# Side-chain replacements in a nanobody against a Myxococcia ferredoxin-type protein

An acidic, cysteine-rich surface poses a twofold chemical problem: a binder must cover its nonpolar groups without stranding its carboxylates away from water or a countercharge. The site examined here, formed by helices and loops of a 4Fe-4S ferredoxin-type domain-containing protein from Myxococcia, was of this kind. All structures and binding effects described below were computed, and none was measured.

Target sequence: MNKLARMFKLGLAYTVALFTAFASLPACDDLEAAYDCNQICNRYQECLDDDYDTSACASRCRDDAENDNFADQAEDCQACIDDRSCVDATFGCAAECAAIVP

Starting nanobody: DVQLVESGGGLVQPGGSLRLSCAYSGSSIKLWYMDWYRQAPGKERELVAGIEVFGSNRADSTNYADSVKGRFTISRDSAKNTVYLQMNSLKPEDTAVYYCNALLRVRLVVENYWGQGTQVTVSS

Here is the predicted structure of the unmutated complex.
Amino acid sequence: MNKLARMFKLGLAYTVALFTAFASLPACDDLEAAYDCNQICNRYQECLDDDYDTSACASRCRDDAENDNFADQAEDCQACIDDRSCVDATFGCAAECAAIVP
Amino acid sequence: DVQLVESGGGLVQPGGSLRLSCAYSGSSIKLWYMDWYRQAPGKERELVAGIEVFGSNRADSTNYADSVKGRFTISRDSAKNTVYLQMNSLKPEDTAVYYCNALLRVRLVVENYWGQGTQVTVSS
Repeated sequence: MNKLARMFKLGLAYTVALFTAFASLPACDDLEAAYDCNQICNRYQECLDDDYDTSACASRCRDDAENDNFADQAEDCQACIDDRSCVDATFGCAAECAAIVP
Repeated sequence: DVQLVESGGGLVQPGGSLRLSCAYSGSSIKLWYMDWYRQAPGKERELVAGIEVFGSNRADSTNYADSVKGRFTISRDSAKNTVYLQMNSLKPEDTAVYYCNALLRVRLVVENYWGQGTQVTVSS
């Protein structure tokens, strides 16, 4: 009797938590764009401008990345600057990153 | 307005250690790479160690002359705008004036800068 009542209450709590979690989860593409935007904006500050507003940069980049072409540009920019020095990224990735950072 | 200032040189016995510092200062300044050079009397200036900045969560790239590998370590502290050369197991042949050379971005201009040098003497 007590086990059945516990199992029923656990099943209800699990169902509610699962439904709430599904409703609030972002899409995988949104998580990738957020990662790419943060990497690009932080790298610009680290290599080029200590005073660069990375929060504003990342927010604008994430909003623009709702467009698939812009999200692809951000992915290409991040992939280009990854594993490159400040010198190599600045001179080698300008075209890939021009839509995201100055 | 840009300054490179070396410090930490001195007299030390063979087998001893010193840490050299190169501090860079200026308005809107970013370090892209820094090299340590040395010049002994009557000899040409030679590269000792270099560090190239990657930024992000990536480790910086370092390189060393063969004569100092395993004994010298280059590192940086970006919060202090300073690059260090830790010199261990010093030998008389390490006696030289040590200079830092930095590629710095100052606003929109990228140029090389040299410090004045600091003397290191390794003697019994």

Residues were numbered sequentially along each chain, not by an antibody scheme. In each round, a script made replacements in the parent sequence, the best nanobody up to that point, and the variant was compared with it.

## Round 1

K30→R altered a CDR1 lysine that formed a salt bridge with target D50, hydrogen-bonded to the E46 backbone and lay against E46, C47 and L48. The variant ranked worse and was dropped. No reliable pose emerged. Since the charge was preserved, the broader guanidinium group may have fitted poorly where lysine's compact tip had sat.

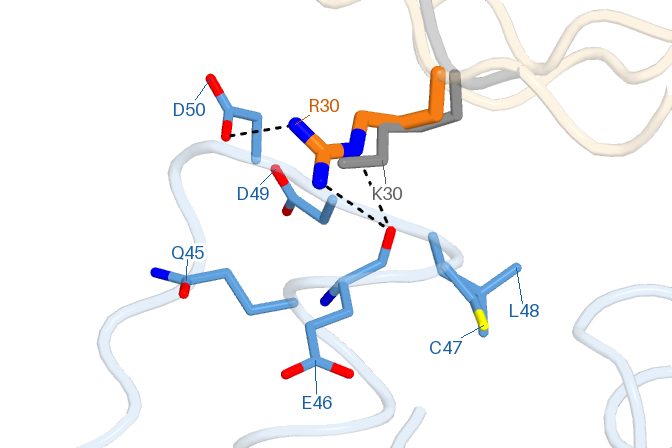
K30→R beside target E46, C47, L48 and D50, with the old side chain gray, the new one orange and target residues blue. In every panel, a dashed line is a polar contact in that particular model; the text goes by what most predictions agree on, which may be fewer bonds.

## Round 2

I29→S + K30→R + F54→D changed that lysine again, along with I29, which grazed target D50, and F54 of CDR2, which rested on target D83, R84 and S85 and made a backbone hydrogen bond to R43. Predicted binding was weaker, and the parent sequence stayed. The complex could not be placed with confidence. K30→R had been unfavorable alone, and an aspartate near target D83 may have added repulsion.

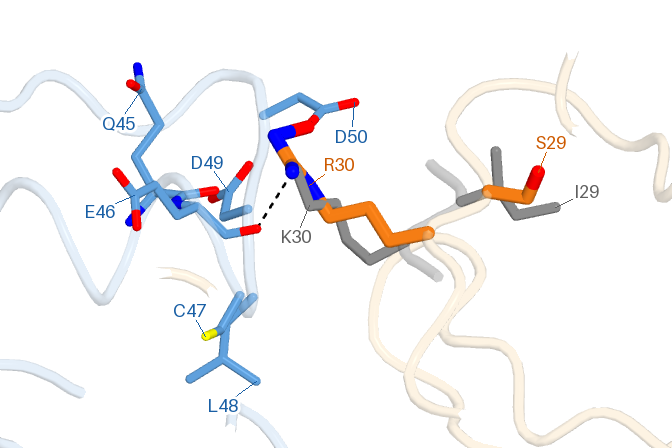
K30→R and I29→S near target residues Q45 to D50.

## Round 3

F54→Y added a hydroxyl to the ring lying on target D83, R84 and S85. This variant was predicted to bind much more tightly and became the parent sequence. Tyrosine covered the same residues, without the backbone bond to target R43. Nanobody R76 gained a salt bridge to target E46, while nanobody S56 lost its backbone bond to that residue. A more polar ring may have suited this polar loop, although the contacts did not clearly explain so large a gain.

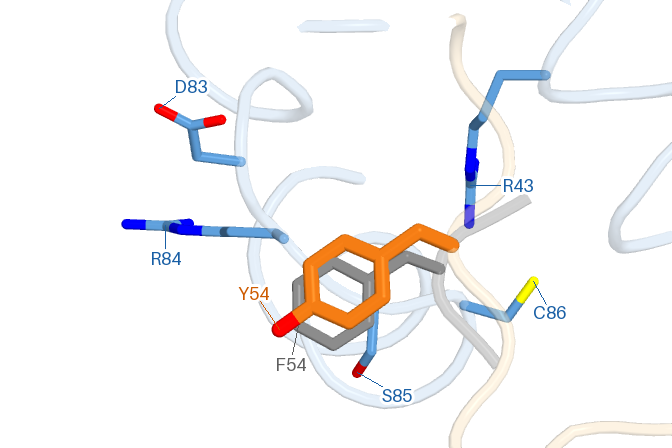
F54→Y with target R43 and D83 to C86.

## Round 4

R58→F exchanged a CDR2 arginine that lay against target D83 and formed a salt bridge with it. The variant ranked worse and was not kept. Phenylalanine touched both target D82 and D83, but covering two carboxylates with a nonpolar ring was probably poor compensation for the lost ion pair.

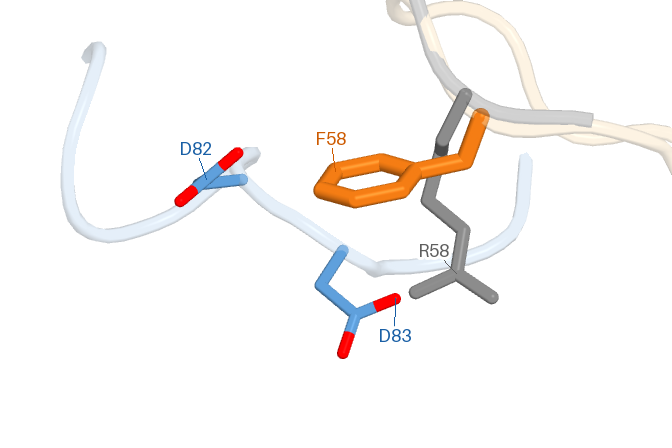
R58→F beside target D82 and D83.

## Round 5

W32→L + Y33→A + V53→M + G55→W spanned CDR1 and CDR2. W32 had covered target C86, V87, T90 and F91 and hydrogen-bonded to the C47 backbone, while Y33 only brushed target V87. V53 and G55 had made backbone-to-backbone hydrogen bonds with target C86 and R43, respectively, with V53 also resting on C86.

The combination ranked far better, and all four replacements were carried forward. W55 nestled among target Q39, R43, E46, C47, I81 and C86 and hydrogen-bonded to the R84 backbone. L32 touched target L48, A33 remained peripheral, and M53 kept valine's contacts. Nanobody L103 reached target V87, and the R76 salt bridge disappeared. The indole, with its broad face and hydrogen-bond donor, was the likeliest contributor, but it was not tested alone.

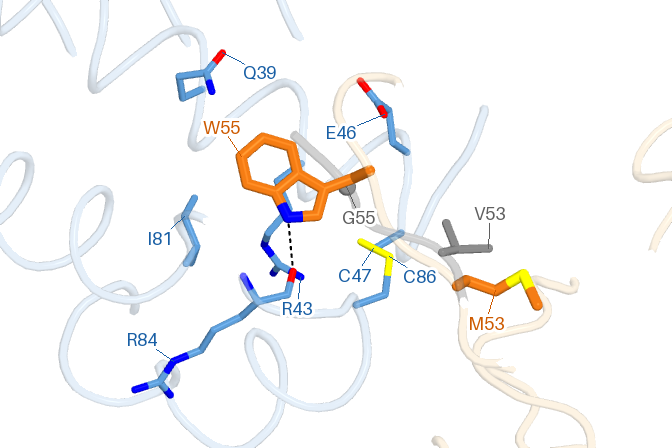
G55→W and V53→M among target Q39, R43, E46, C47, I81, R84 and C86.

## Round 6

E52→F + Y54→W + W55→E + R58→V rewrote much of CDR2. E52 had hydrogen-bonded to target S85 and touched V87, close to the like-charged D88. Y54 had lain on target R84 and S85, W55 had occupied its pocket, and R58 had paired with target D83.

Much weaker binding was predicted, so the parent sequence stood. The nanobody adopted a different pose, with F52 on target A34, Y35 and N38 and W54 on target Q39, N42 and R43. Neither E55 nor V58 held a lasting contact, suggesting that the original pose had lost its anchors.

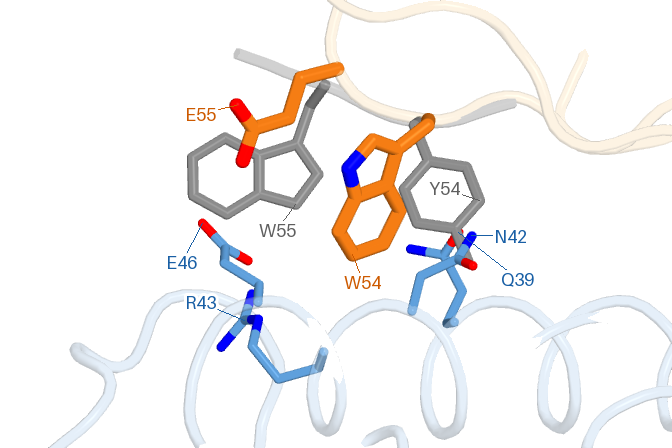
W55→E and Y54→W near target Q39, N42, R43 and E46, with the earlier nanobody superimposed on the new pose.

## Round 7

R58→Y + L103→N + V110→Y replaced the partner of target D83 and two CDR3 residues, which touched target V87 and F91, respectively. The variant ranked far worse and was discarded. Y110 spread over target L48, V87, T90 and F91, hydrogen-bonding to T90 and the C47 backbone. However, Y58 made no stable contact, N103 scarcely reached V87, and nanobody K30 lost its packing on target C47, L48 and D50. These losses apparently outweighed the new contacts.

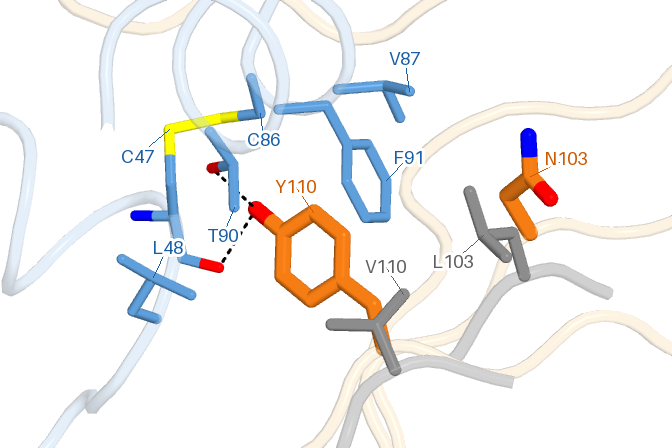
V110→Y and L103→N with target C47, L48, V87, T90 and F91.

## Round 8

W55→R + S56→G + R58→Y + R105→K involved the pocket tryptophan, a serine whose backbone bonded to target E46, and the partner of target D83. R105, in CDR3, had hydrogen-bonded to target Y44 and the L48 backbone while resting on L48.

The result was predicted to bind much more weakly and was set aside. R55 hydrogen-bonded to target Q39 and touched R43 and E46, but no longer packed against C47, I81 or C86. G56 kept the backbone bond, Y58 found no partner, and K105 lost the bond to Y44. Uncovering the pocket's nonpolar part and breaking the salt bridge were both plausible causes.

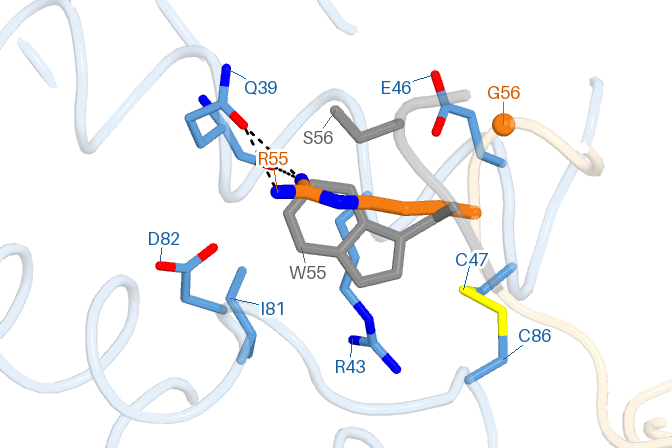
W55→R and S56→G with target Q39, R43, E46, C47, I81 and C86.

## Round 9

M53→V + R58→K + V110→I changed residues that contacted target C86, D83 and F91, respectively. This variant ranked better and became the parent sequence. V53 preserved the backbone bond, K58 the salt bridge and I110 the contact with F91, while nanobody E52 withdrew from target S85 and V87. Isoleucine may have fitted the aromatic ring more closely, but the contacts did not single out a cause.

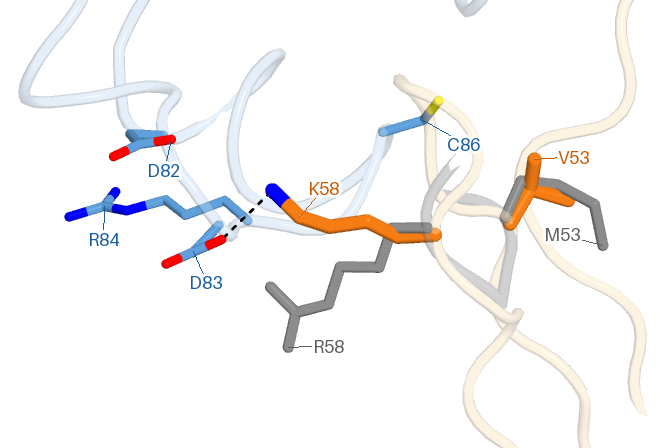
M53→V and R58→K near target D82, D83, R84 and C86.

## Round 10

K30→I + V53→T + W55→E altered the partner of target D50, the residue backbone-bonded to target C86, and the pocket tryptophan. It ranked far worse, leaving the parent sequence in place. No dependable pose was obtained. Removing a cation and adding a carboxylate where the indole had touched target E46 probably suited this acidic surface badly.

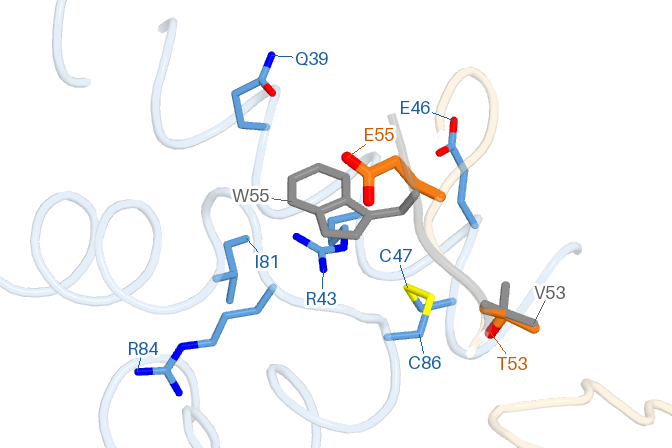
W55→E and V53→T with target Q39, R43, E46, C47, I81, R84 and C86.

## Round 11

V53→W enlarged a residue whose contact was its backbone hydrogen bond with target C86. Predicted binding became much weaker, and the replacement was dropped. W53 kept the bond and packed against C86, but nanobody W55 lost its own contact with that cysteine, and nanobody S56 lost its bond to target E46. The second indole may have crowded the first and shifted the loop.

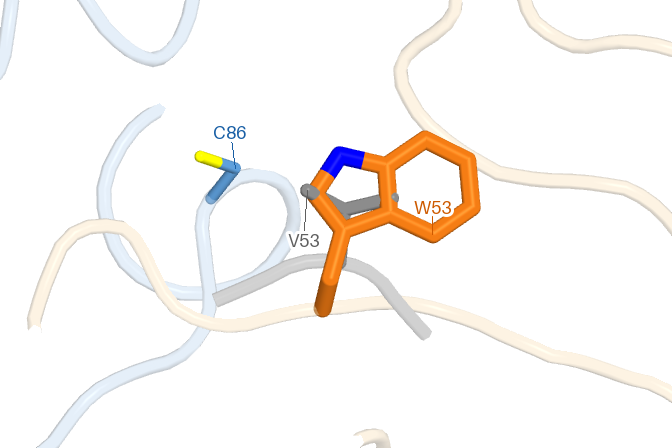
V53→W beside target C86.

## Round 12

V53→T + Y54→I + K58→R changed the residues facing target C86, the R84–S85 pair and D83, respectively. The variant ranked far worse and was not retained. Its pose was too uncertain to interpret. Arginine had served at position 58 before, so the lost aromatic ring or the polar threonine seemed the likelier cause.

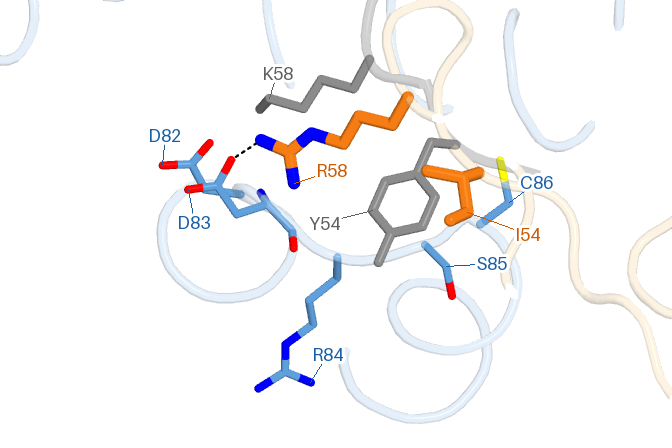
Y54→I and K58→R along target residues D82 to C86.

## Round 13

V53→L lengthened the residue backbone-bonded to target C86. Predicted binding was essentially unchanged, and valine was kept. L53 preserved the bond, nanobody E52 regained its hydrogen bond to target S85, and nanobody K30 lost contact with target C47. A position acting through its backbone could apparently accept a modestly larger aliphatic group.

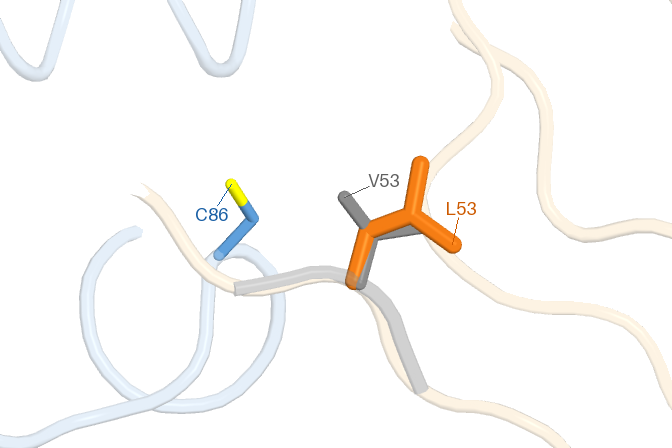
V53→L beside target C86.

## Round 14

V53→S + W55→G + S56→A + L108→V shrank the residue bonded to target C86, the pocket tryptophan, the serine bonded to target E46, and a CDR3 leucine without steady contacts. The variant was predicted to bind much more weakly and was discarded. S53 and A56 still made backbone bonds, and V108 stayed clear of the target. G55, however, only skimmed target E46, C47 and C86, making the emptied pocket the most probable explanation.

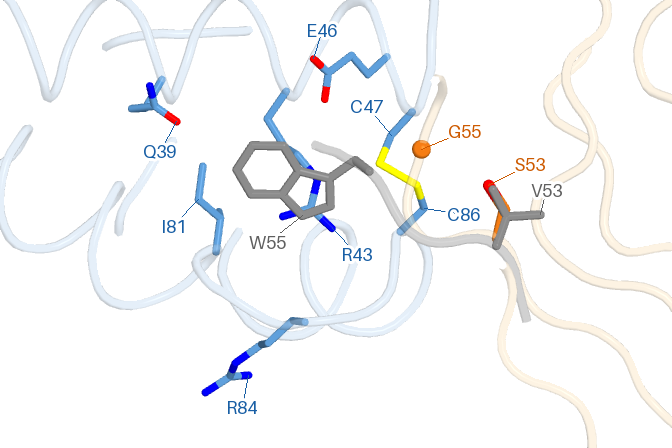
W55→G and V53→S with target R43, E46, C47, I81, R84 and C86.

## Round 15

Y54→L + W55→Y + S56→K + N57→Y replaced the ring on target R84 and S85, the pocket tryptophan, the serine bonded to target E46, and an asparagine with no regular partner. It ranked far worse than the parent sequence, which was retained. No credible pose resulted. Tyrosine may have been an inadequate substitute for the indole, but four adjacent replacements could also have reshaped CDR2.

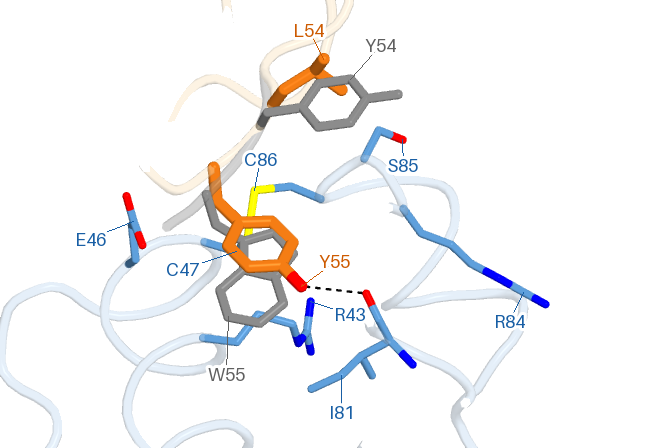
W55→Y and Y54→L near target R43, E46, C47, I81 and R84 to C86.

## Round 16

I110→L changed the branching of the CDR3 side chain on target F91. The two sequences ranked about equally, and isoleucine was kept. L110 still touched F91, while nanobody L32 gained contacts with target C86 and V87 and nanobody E52 bonded to target S85. Either isomer seemed adequate against this ring.

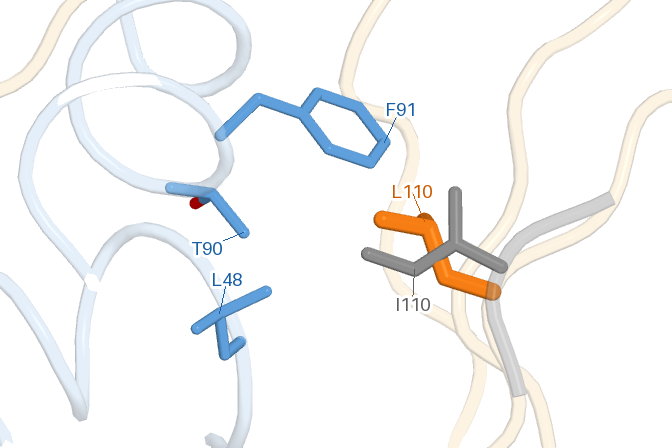
I110→L with target L48, T90 and F91.

## Final design and preferences of the site

The round 9 variant was best overall. It carried W32→L + Y33→A + F54→Y + G55→W + R58→K + V110→I, had a confidently modelled interface, and was predicted to bind much more tightly than the starting nanobody.

Final sequence: DVQLVESGGGLVQPGGSLRLSCAYSGSSIKLLAMDWYRQAPGKERELVAGIEVYWSNKADSTNYADSVKGRFTISRDSAKNTVYLQMNSLKPEDTAVYYCNALLRVRLVIENYWGQGTQVTVSS

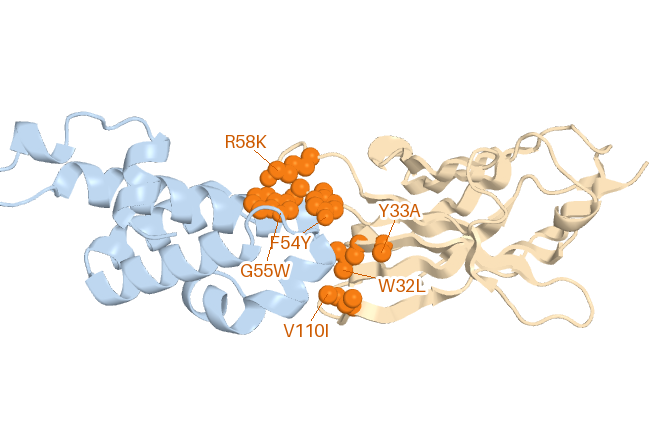
The whole final complex, with the target pale blue, the nanobody pale orange and side chains differing from the start as orange spheres.

The predictions favored an interface centered on CDR2. Nanobody W55 filled the pocket around target C47, I81 and C86, and every variant lacking it after its introduction ranked far worse, although always with other replacements. Tyrosine was preferred to phenylalanine at nanobody position 54, over target R84 and S85. Position 53 supplied a backbone bond to target C86 and accepted valine or leucine, with methionine also appearing in a parent sequence.

Flanking cations were favored: lysine at nanobody position 30 for target D50, and lysine or arginine at 58 for target D83. In CDR3, the best design placed R105 against target Y44 and L48, L103 on V87, and isoleucine, interchangeable with leucine, at 110 on F91. The predictions argued against arginine at 30, tryptophan at 53 and an uncharged residue at 58. Less directly, they disfavored carboxylates at 54 or 55, and extra contacts gained at the expense of the tryptophan pocket or the salt bridges.